Scientist: The target is a transcription factor zinc-finger domain-containing protein from unclassified Lentisphaerota, possibly just one domain of it: MQCPLCKKHTMALVEVAQDLTGSVCSACSGVWLDRARYDAWRVRLRGDLPETATPAQLDVSDNHKAKLCPQCGHMLLPYRVGHGLSFSIDYCGACGGVWCDRGEWDAIKAKNLHDNLHDIVSQNWQAAVRQSDVQASIEQSYARHLGPNYAKARELKSWLHGQSQKALILAYLADPKPAAP

The starting minibinder is: MFRELLDDFERQVEWFLEYPDVDEEINRALQKTYREVQALFERGNVSEKERRRFLRQREYFEMIQERWRRR

Predicted starting complex, target first:
């Protein structure tokens, strides 16, 4: 089986999680997970995988280059992982296999998402990732526009969220007359 | 079977519309998926919703292939 990224390198079978064998490229360290082998592993899984300490900087490579499935030759398509991971995994819609670029599989394991690969590629998961991105973008816009005032405004917003008199407090703050000494 | 392959075809077409500058082997992979979806479509027994989805994606696919030939 040839690496879908390097194309010239044959991948080797390697244990990539307890009792899970994947195909790993020695040149780029990418990981291919066969659907049948992955599904059989999930049935055996107890959810007691050891947590790995996330290195201070995982060496993750998110290659946006178009790839072909090493198993069946169909196009691999990227799916955002989310949950604090900024990269995508590559999925074959024809055979169900998954390609992870260098470091991505280890990052997914560190987040304890590795038993949920087919959930990651679901429309519901992708919709949730998109919604989270929109919310983050809106927050970043406020941070940018408020500049040094953002920290205080965020603190006030958090405090105000817990107040039963929120509307009255907002009306007081909007009053242009300065507070009495 | 048809629905899953149609979903995959739709996503591939969307990808090509966003990233049209791909090499020939990737374009051949799109053509391969199209032929498989078309073969299942020609058997009949697809819902009206699936028929409309496929015909729309076929229009985009043909446009992608026309642009490819002119490169």
């Amino acid at each position: 089986m040839q690496c879908p990224l390097c194309k010239k390198h044959t991948m080797a079978l390697v244990e990539v999680a307890q009792d899970l064998t994947g195909s790993v490229c020695s040149a780029c360290s990418g990981v291919w997970l066969d659907r049948a082998r992955y599904d059989a592993w999930r049935v055996r899984l107890r959810g007691d995988l050891p947590e790995t300490a996330t290195p201070a900087q995982l060496d993750v490579s998110d290659n946006h280059k178009a790839k072909l499935c090493p198993q069946c030759g169909h196009m691999l398509l990227p799916y955002r992982v989310g949950h604090g991971l900024s990269f995508s995994i590559d999925y074959c819609g024809a055979c169900g296999g998954v390609w992870c670029d260098r470091g991505e599989w280890d990052a997914i394991k560190a987040k304890n998402l590795h038993d949920n690969l087919h959930d990651i590629v679901s429309q519901n998961w992708q919709a949730a990732v998109r919604q989270s991105d929109v919310q983050a973008s809106i927050e970043q816009s406020y941070a940018r526009h408020l500049g040094p005032n953002y920290a205080k405004a965020r603190e006030l917003k958090s405090w105000l969220h817990g107040q039963s008199q929120k509307a009255l407090i907002l009306a007081y703050l909007a009053d242009p007359k300065p507070a009495a000494p | 079977m048809f629905r899953e392959l149609l979903d995959d075809f739709e996503r591939q077409v969307e990808w090509f519309l966003e990233y049209p500058d791909v090499d020939e082997e990737i374009n051949r992979a799109l053509q391969k998926t199209y032929r498989e979806v078309q073969a299942l479509f020609e058997r009949g027994n697809v819902s009206e919703k699936e028929r409309r989805r496929f015909l729309r994606q076929r229009e985009y696919f043909e446009m992608i292939q026309e642009r490819w030939r002119r490169r």

How does it sit?

Colleague: The structures and outcomes here all come from comparing computed models, with nothing measured. On binder helix 1, R11, Q12, W15 and F16 cover a target patch around M75 and L77. On helix 2, E25 and I26 meet target L68, while K32 and E36 meet target H74.

Scientist: What does the replacement A29V do?

Colleague: Binder A29, on helix 2, only grazes target L68, G73 and M75. Valine is predicted to impair binding severely, leaving no reliable pose. There may be too little room for a larger side chain.

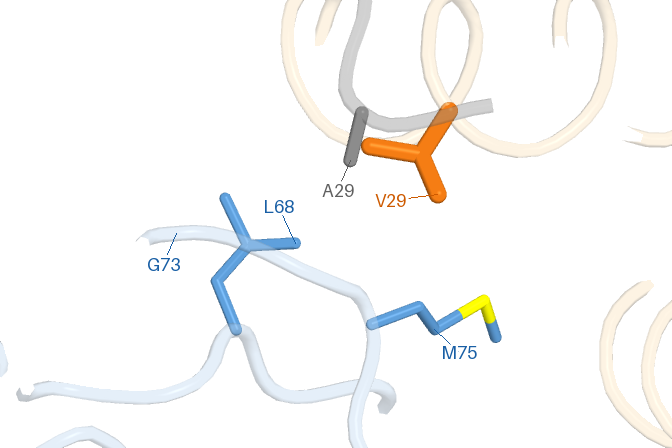
Binder A29V beside target L68, G73 and M75, with the old side chain gray, the new one orange and target residues blue. Throughout, dashed lines are the polar contacts of just the one model drawn; the description keeps to bonds found in a majority of the models.

Scientist: And D8L, on helix 1?

Colleague: Binder D8 rests against target G93. Predicted binding is greatly reduced. The binder cannot be placed with confidence, so no contacts explain why.

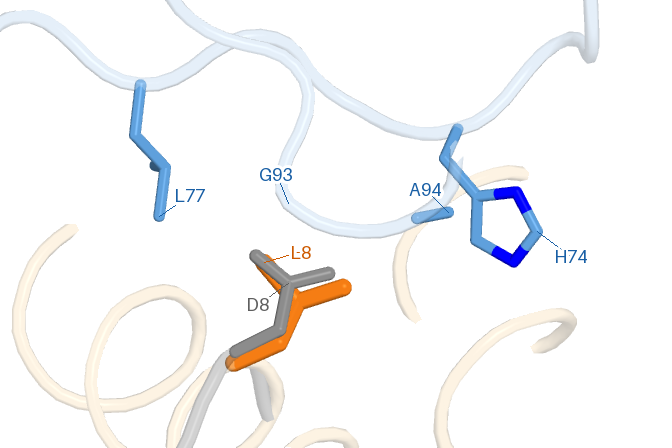
Binder D8L with target H74, L77, G93 and A94.

Scientist: What about M1S/R11F?

Colleague: Binder M1 has no lasting target contact, while R11 lies against target L77 and hydrogen-bonds to Y79. The modelled interaction gets much weaker, and the pose is uncertain. Losing that hydrogen bond may matter, but neither replacement is isolated. The starting design remains the current lead.

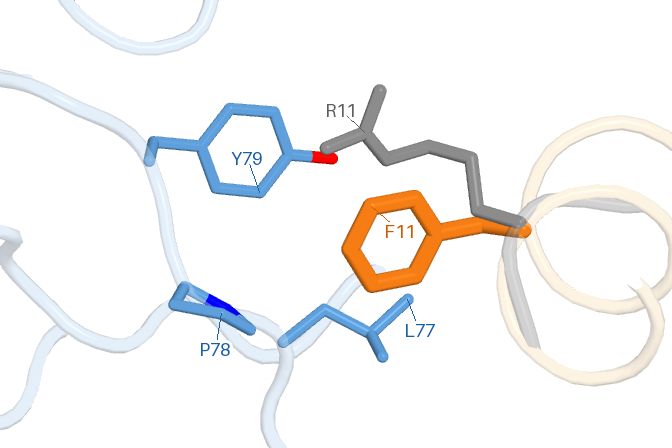
Binder R11F laid onto the earlier pose, with target L77, P78 and Y79.

Scientist: How does W15Y fare?

Colleague: Binder W15 touches target A66, M75, L77 and P78. Tyrosine is predicted to improve binding, and this becomes the current lead. It keeps those contacts and hydrogen-bonds to the target backbone at H64 and A66. A ring tipped with a hydroxyl probably suits this nonpolar patch edged by exposed backbone.

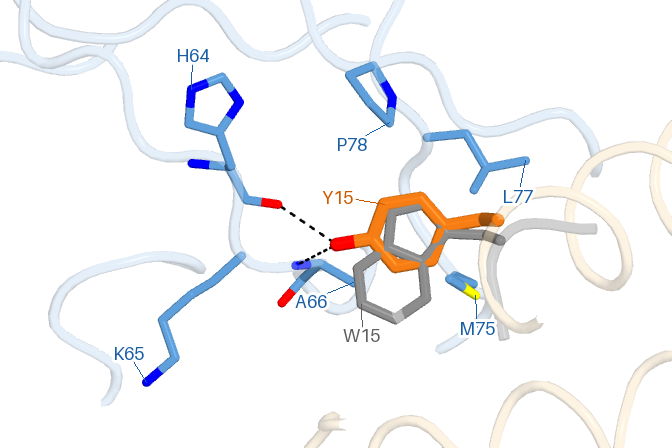
Binder W15Y with target H64, A66, M75, L77 and P78.

Scientist: What happens with D8Y/L30F/K32R?

Colleague: Binder D8 touches target G93, L30 on helix 2 has no steady partner, and K32 meets target H74 and bonds to the C72 backbone. Predicted binding is improved, and all three carry forward. Binder Y8 hydrogen-bonds to the target's M75 backbone and lies against L77 and G93. Binder R32 keeps lysine's contacts, and F30 stays unengaged. The tyrosine's reach is a plausible cause, though this trial cannot assign credit.

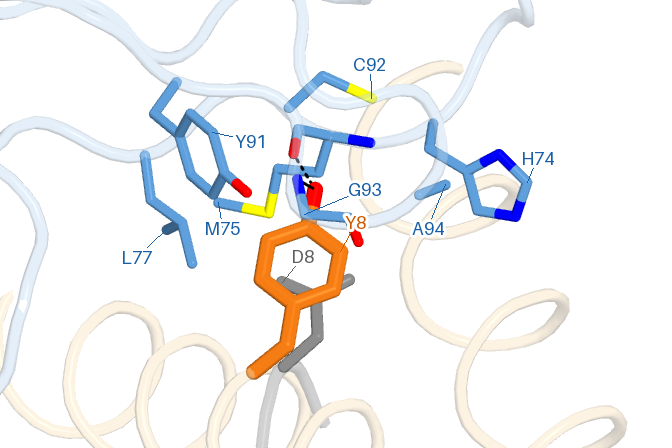
Binder D8Y with target M75, L77, C92 and G93.

Scientist: And F16Y/I26M?

Colleague: Binder F16 touches target M75, and I26 sits against target A66, K67, L68 and M75. The pair is predicted to weaken binding greatly. Both new residues keep those partners, but binder Y15 loses target P78, and binder A29 loses target H74 and M75. The altered shapes may nudge the helices out of place.

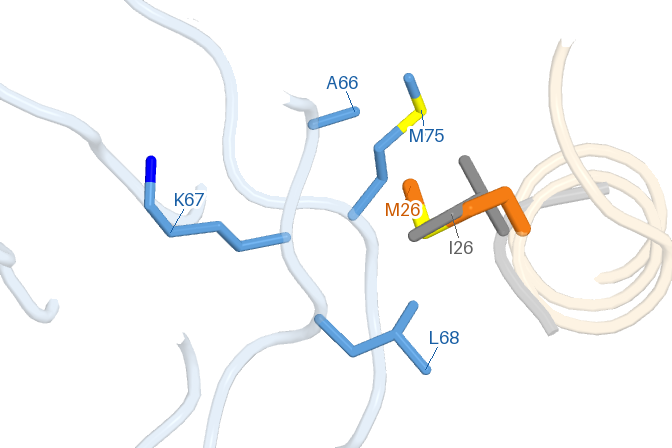
Binder I26M with target A66, K67, L68 and M75.

Scientist: What does Q12G/E25D do?

Colleague: Binder Q12 lies over target M75 and L77, and E25 against target L68. The modelled interaction gets much stronger, making this the current lead. Binder G12 hardly reaches the target, and D25 keeps its contact. Target M75 loses binder Y15, F16 and I26 but gains packing from Y8, while binder D7 now hydrogen-bonds to target Q123. Glycine usually destabilizes helices, yet removing a side chain may let this one settle differently. The share due to E25D is unknown.

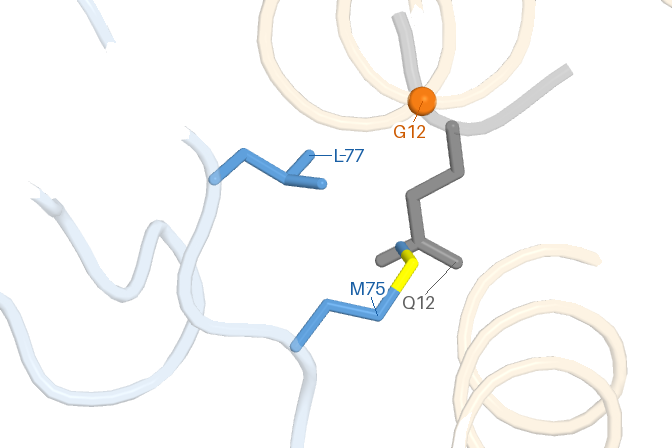
Binder Q12G with target M75 and L77.

Scientist: How about D7V/Y15A/E36W?

Colleague: Binder D7 bonds to target Q123, and E36 to target H74. Binder Y15 has its backbone bonds and touches target K65, A66, L77 and P78. Predicted binding is sharply reduced. Binder V7 disengages, A15 only brushes the surface, and W36 meets target A94 instead. Losing hydrogen bonds on both helices, along with the ring's packing, probably adds up.

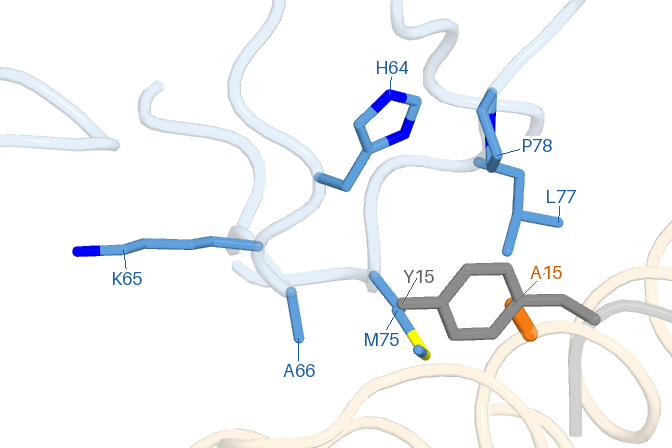
Binder Y15A with target H64, A66, L77 and P78.

Scientist: And R11Y/F30T?

Colleague: In the current lead, binder R11 touches target L77 and Y79 and bonds to the P78 backbone, while binder F30 now rests on target M75. These replacements are predicted to impair binding greatly. Binder Y11 meets target M75, L77 and P78, and T30 scarcely reaches target M75. Binder D7 and Y8 lose their bonds to target Q123 and M75 respectively, suggesting that helix 1 shifts. Either replacement could be responsible.

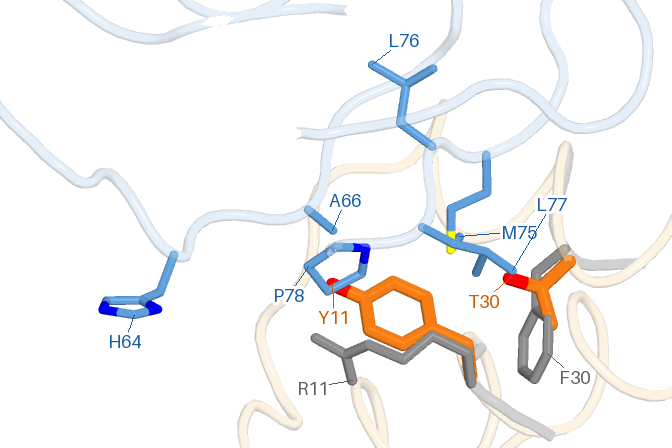
Binder R11Y/F30T, the old binder laid onto the new pose, with target M75, L77 and P78.

Scientist: What comes of Y8M/I26L/A29F?

Colleague: Binder Y8 spans target M75, L77, C92 and G93, I26 covers target A66 through L68, and A29 touches target H74. The modelled interaction gets far weaker, with no dependable pose. Crowding at binder position 29 would fit the A29V trial, but losing the tyrosine could also contribute.

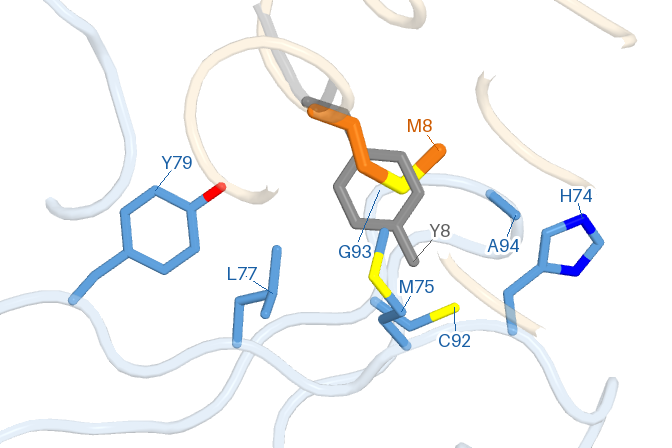
Binder Y8M laid onto the earlier pose, with target M75, L77, C92 and G93.

Scientist: What about D7Y/R32A?

Colleague: Binder D7 bonds to target Q123, and R32 to target H74 and the C72 backbone. Predicted binding is essentially unchanged, so the current lead stays. Binder Y7 lies against target Q123 and Q126, while A32 loses contact. Target R130 forms a salt bridge with binder E14 but also nears the like-charged binder R11. Gains may offset losses, or the old bonds may contribute little.

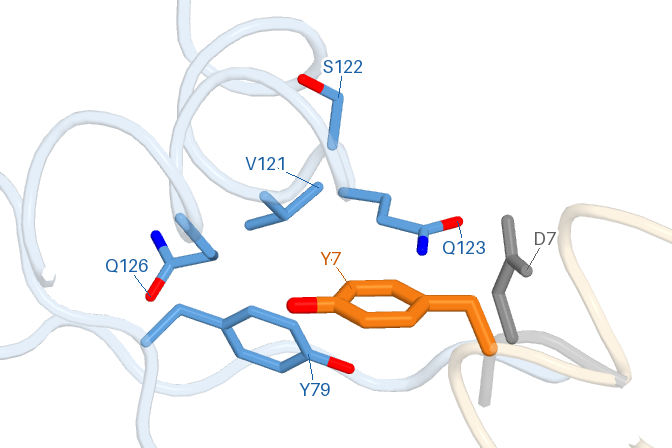
Binder D7Y with target Y79, Q123 and Q126.

Scientist: And Y15L alone?

Colleague: Binder Y15 bonds to the target backbone at H64 and A66 and contacts K65, A66, L77 and P78. Leucine is predicted to weaken binding severely. It retains only target P78, and binder A29 and R32 lose packing against target H74. Being hydrophobic is apparently insufficient here without a flat ring or a hydrogen-bonding group.

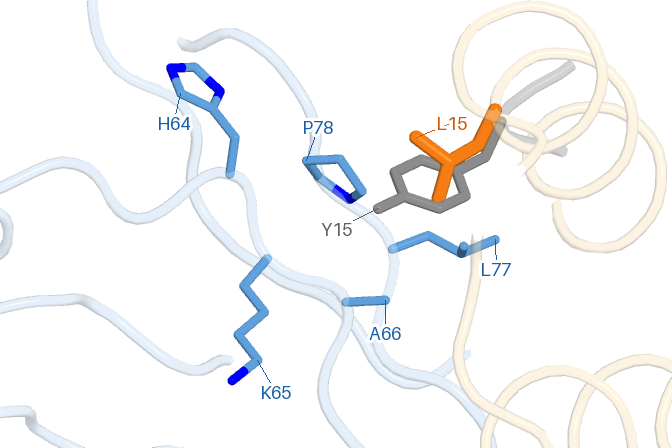
Binder Y15L with target H64, K65, A66, L77 and P78.

Scientist: What does I26L do by itself?

Colleague: Binder I26 touches target A66, K67 and L68. Predicted binding stays about level, and the replacement is not kept. Leucine meets target A66 and M75, while binder D25 loses target L68. This similarly sized side chain seems acceptable, which points to Y8M or A29F in the earlier triple replacement.

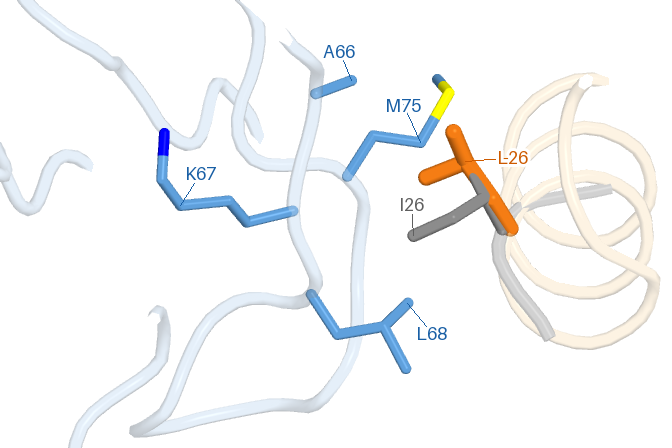
Binder I26L with target A66, K67, L68 and M75.

Scientist: How does D7E/Y15H fare?

Colleague: Binder D7 bonds to target Q123, and Y15 bridges the target's H64–A66 loop and L77–P78 strand. The modelled interaction is about as strong as before, and the current lead stands. Binder E7 touches target Q123 without the bond. Binder H15 keeps the bond to target H64 and the packing against L77 and P78, so a polar ring may preserve what leucine could not.

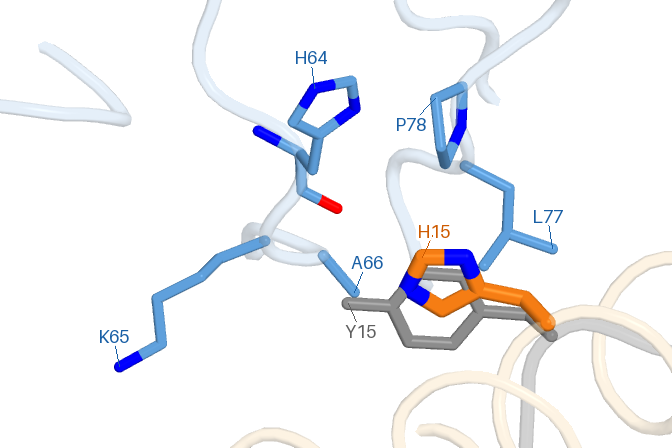
Binder Y15H with target H64, K65, A66, L77 and P78.

Scientist: And Y8K?

Colleague: Binder Y8 bonds to the target's M75 backbone and lies across M75, L77, C92 and G93. Predicted binding is greatly reduced. Lysine touches only target G93, and binder D7 and E10 give up interactions with target Q123. A flexible, charged chain probably cannot reproduce tyrosine's broad packing and well-placed hydroxyl.

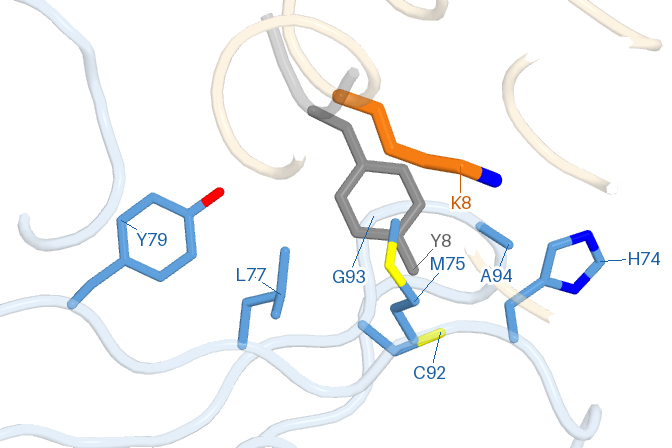
Binder Y8K with target M75, L77, C92 and G93.

Scientist: What about R11F/R32K/E36D?

Colleague: Binder R11 contacts target L77, P78 and Y79, R32 bonds to target C72 and H74, and E36 also bonds to target H74. Predicted binding is roughly unchanged, and none is carried forward. Binder F11 covers target L77, P78, Y79 and Q126, K32 keeps the bond to target C72, and D36 keeps the one to target H74. Ring packing may compensate for binder R11's lost backbone bond. The contrast with M1S/R11F suggests that the surrounding sequence matters.

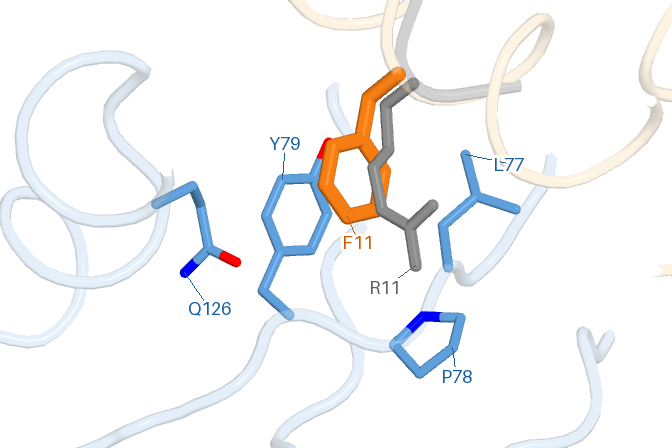
Binder R11F with target L77, P78, Y79 and Q126.

Scientist: Which design comes out best overall?

Colleague: The one carrying D8Y/Q12G/W15Y/E25D/L30F/K32R, with a confidently modelled interface and much stronger predicted binding than the start: MFRELLDYFERGVEYFLEYPDVDEDINRAFQRTYREVQALFERGNVSEKERRRFLRQREYFEMIQERWRRR

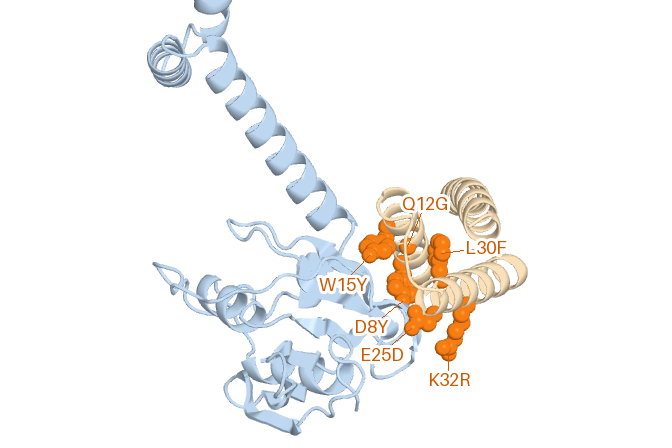
The whole final complex, target pale blue and binder pale orange, with side chains that differ from the start as orange spheres.

Scientist: So what does this target want from a binder?

Colleague: The predictions favor rings on helix 1 that both pack and hydrogen-bond to the target backbone. Binder Y8 does this around target M75 and L77, and Y15 between the target's H64–A66 loop and P78. Histidine also serves at binder position 15, at least alongside D7E. Glycine at 12 and aspartate at 25 are favored as a pair.

On helix 2, they favor a small alanine at 29 and isoleucine or leucine at 26, with F30 over target M75, although its own contribution is not isolated. Binder positions 7, 11, 32 and 36 make polar contacts but accept alternatives in some combinations. The predictions argue against added bulk at 29, leucine or lysine at 8, and giving up the ring at 15.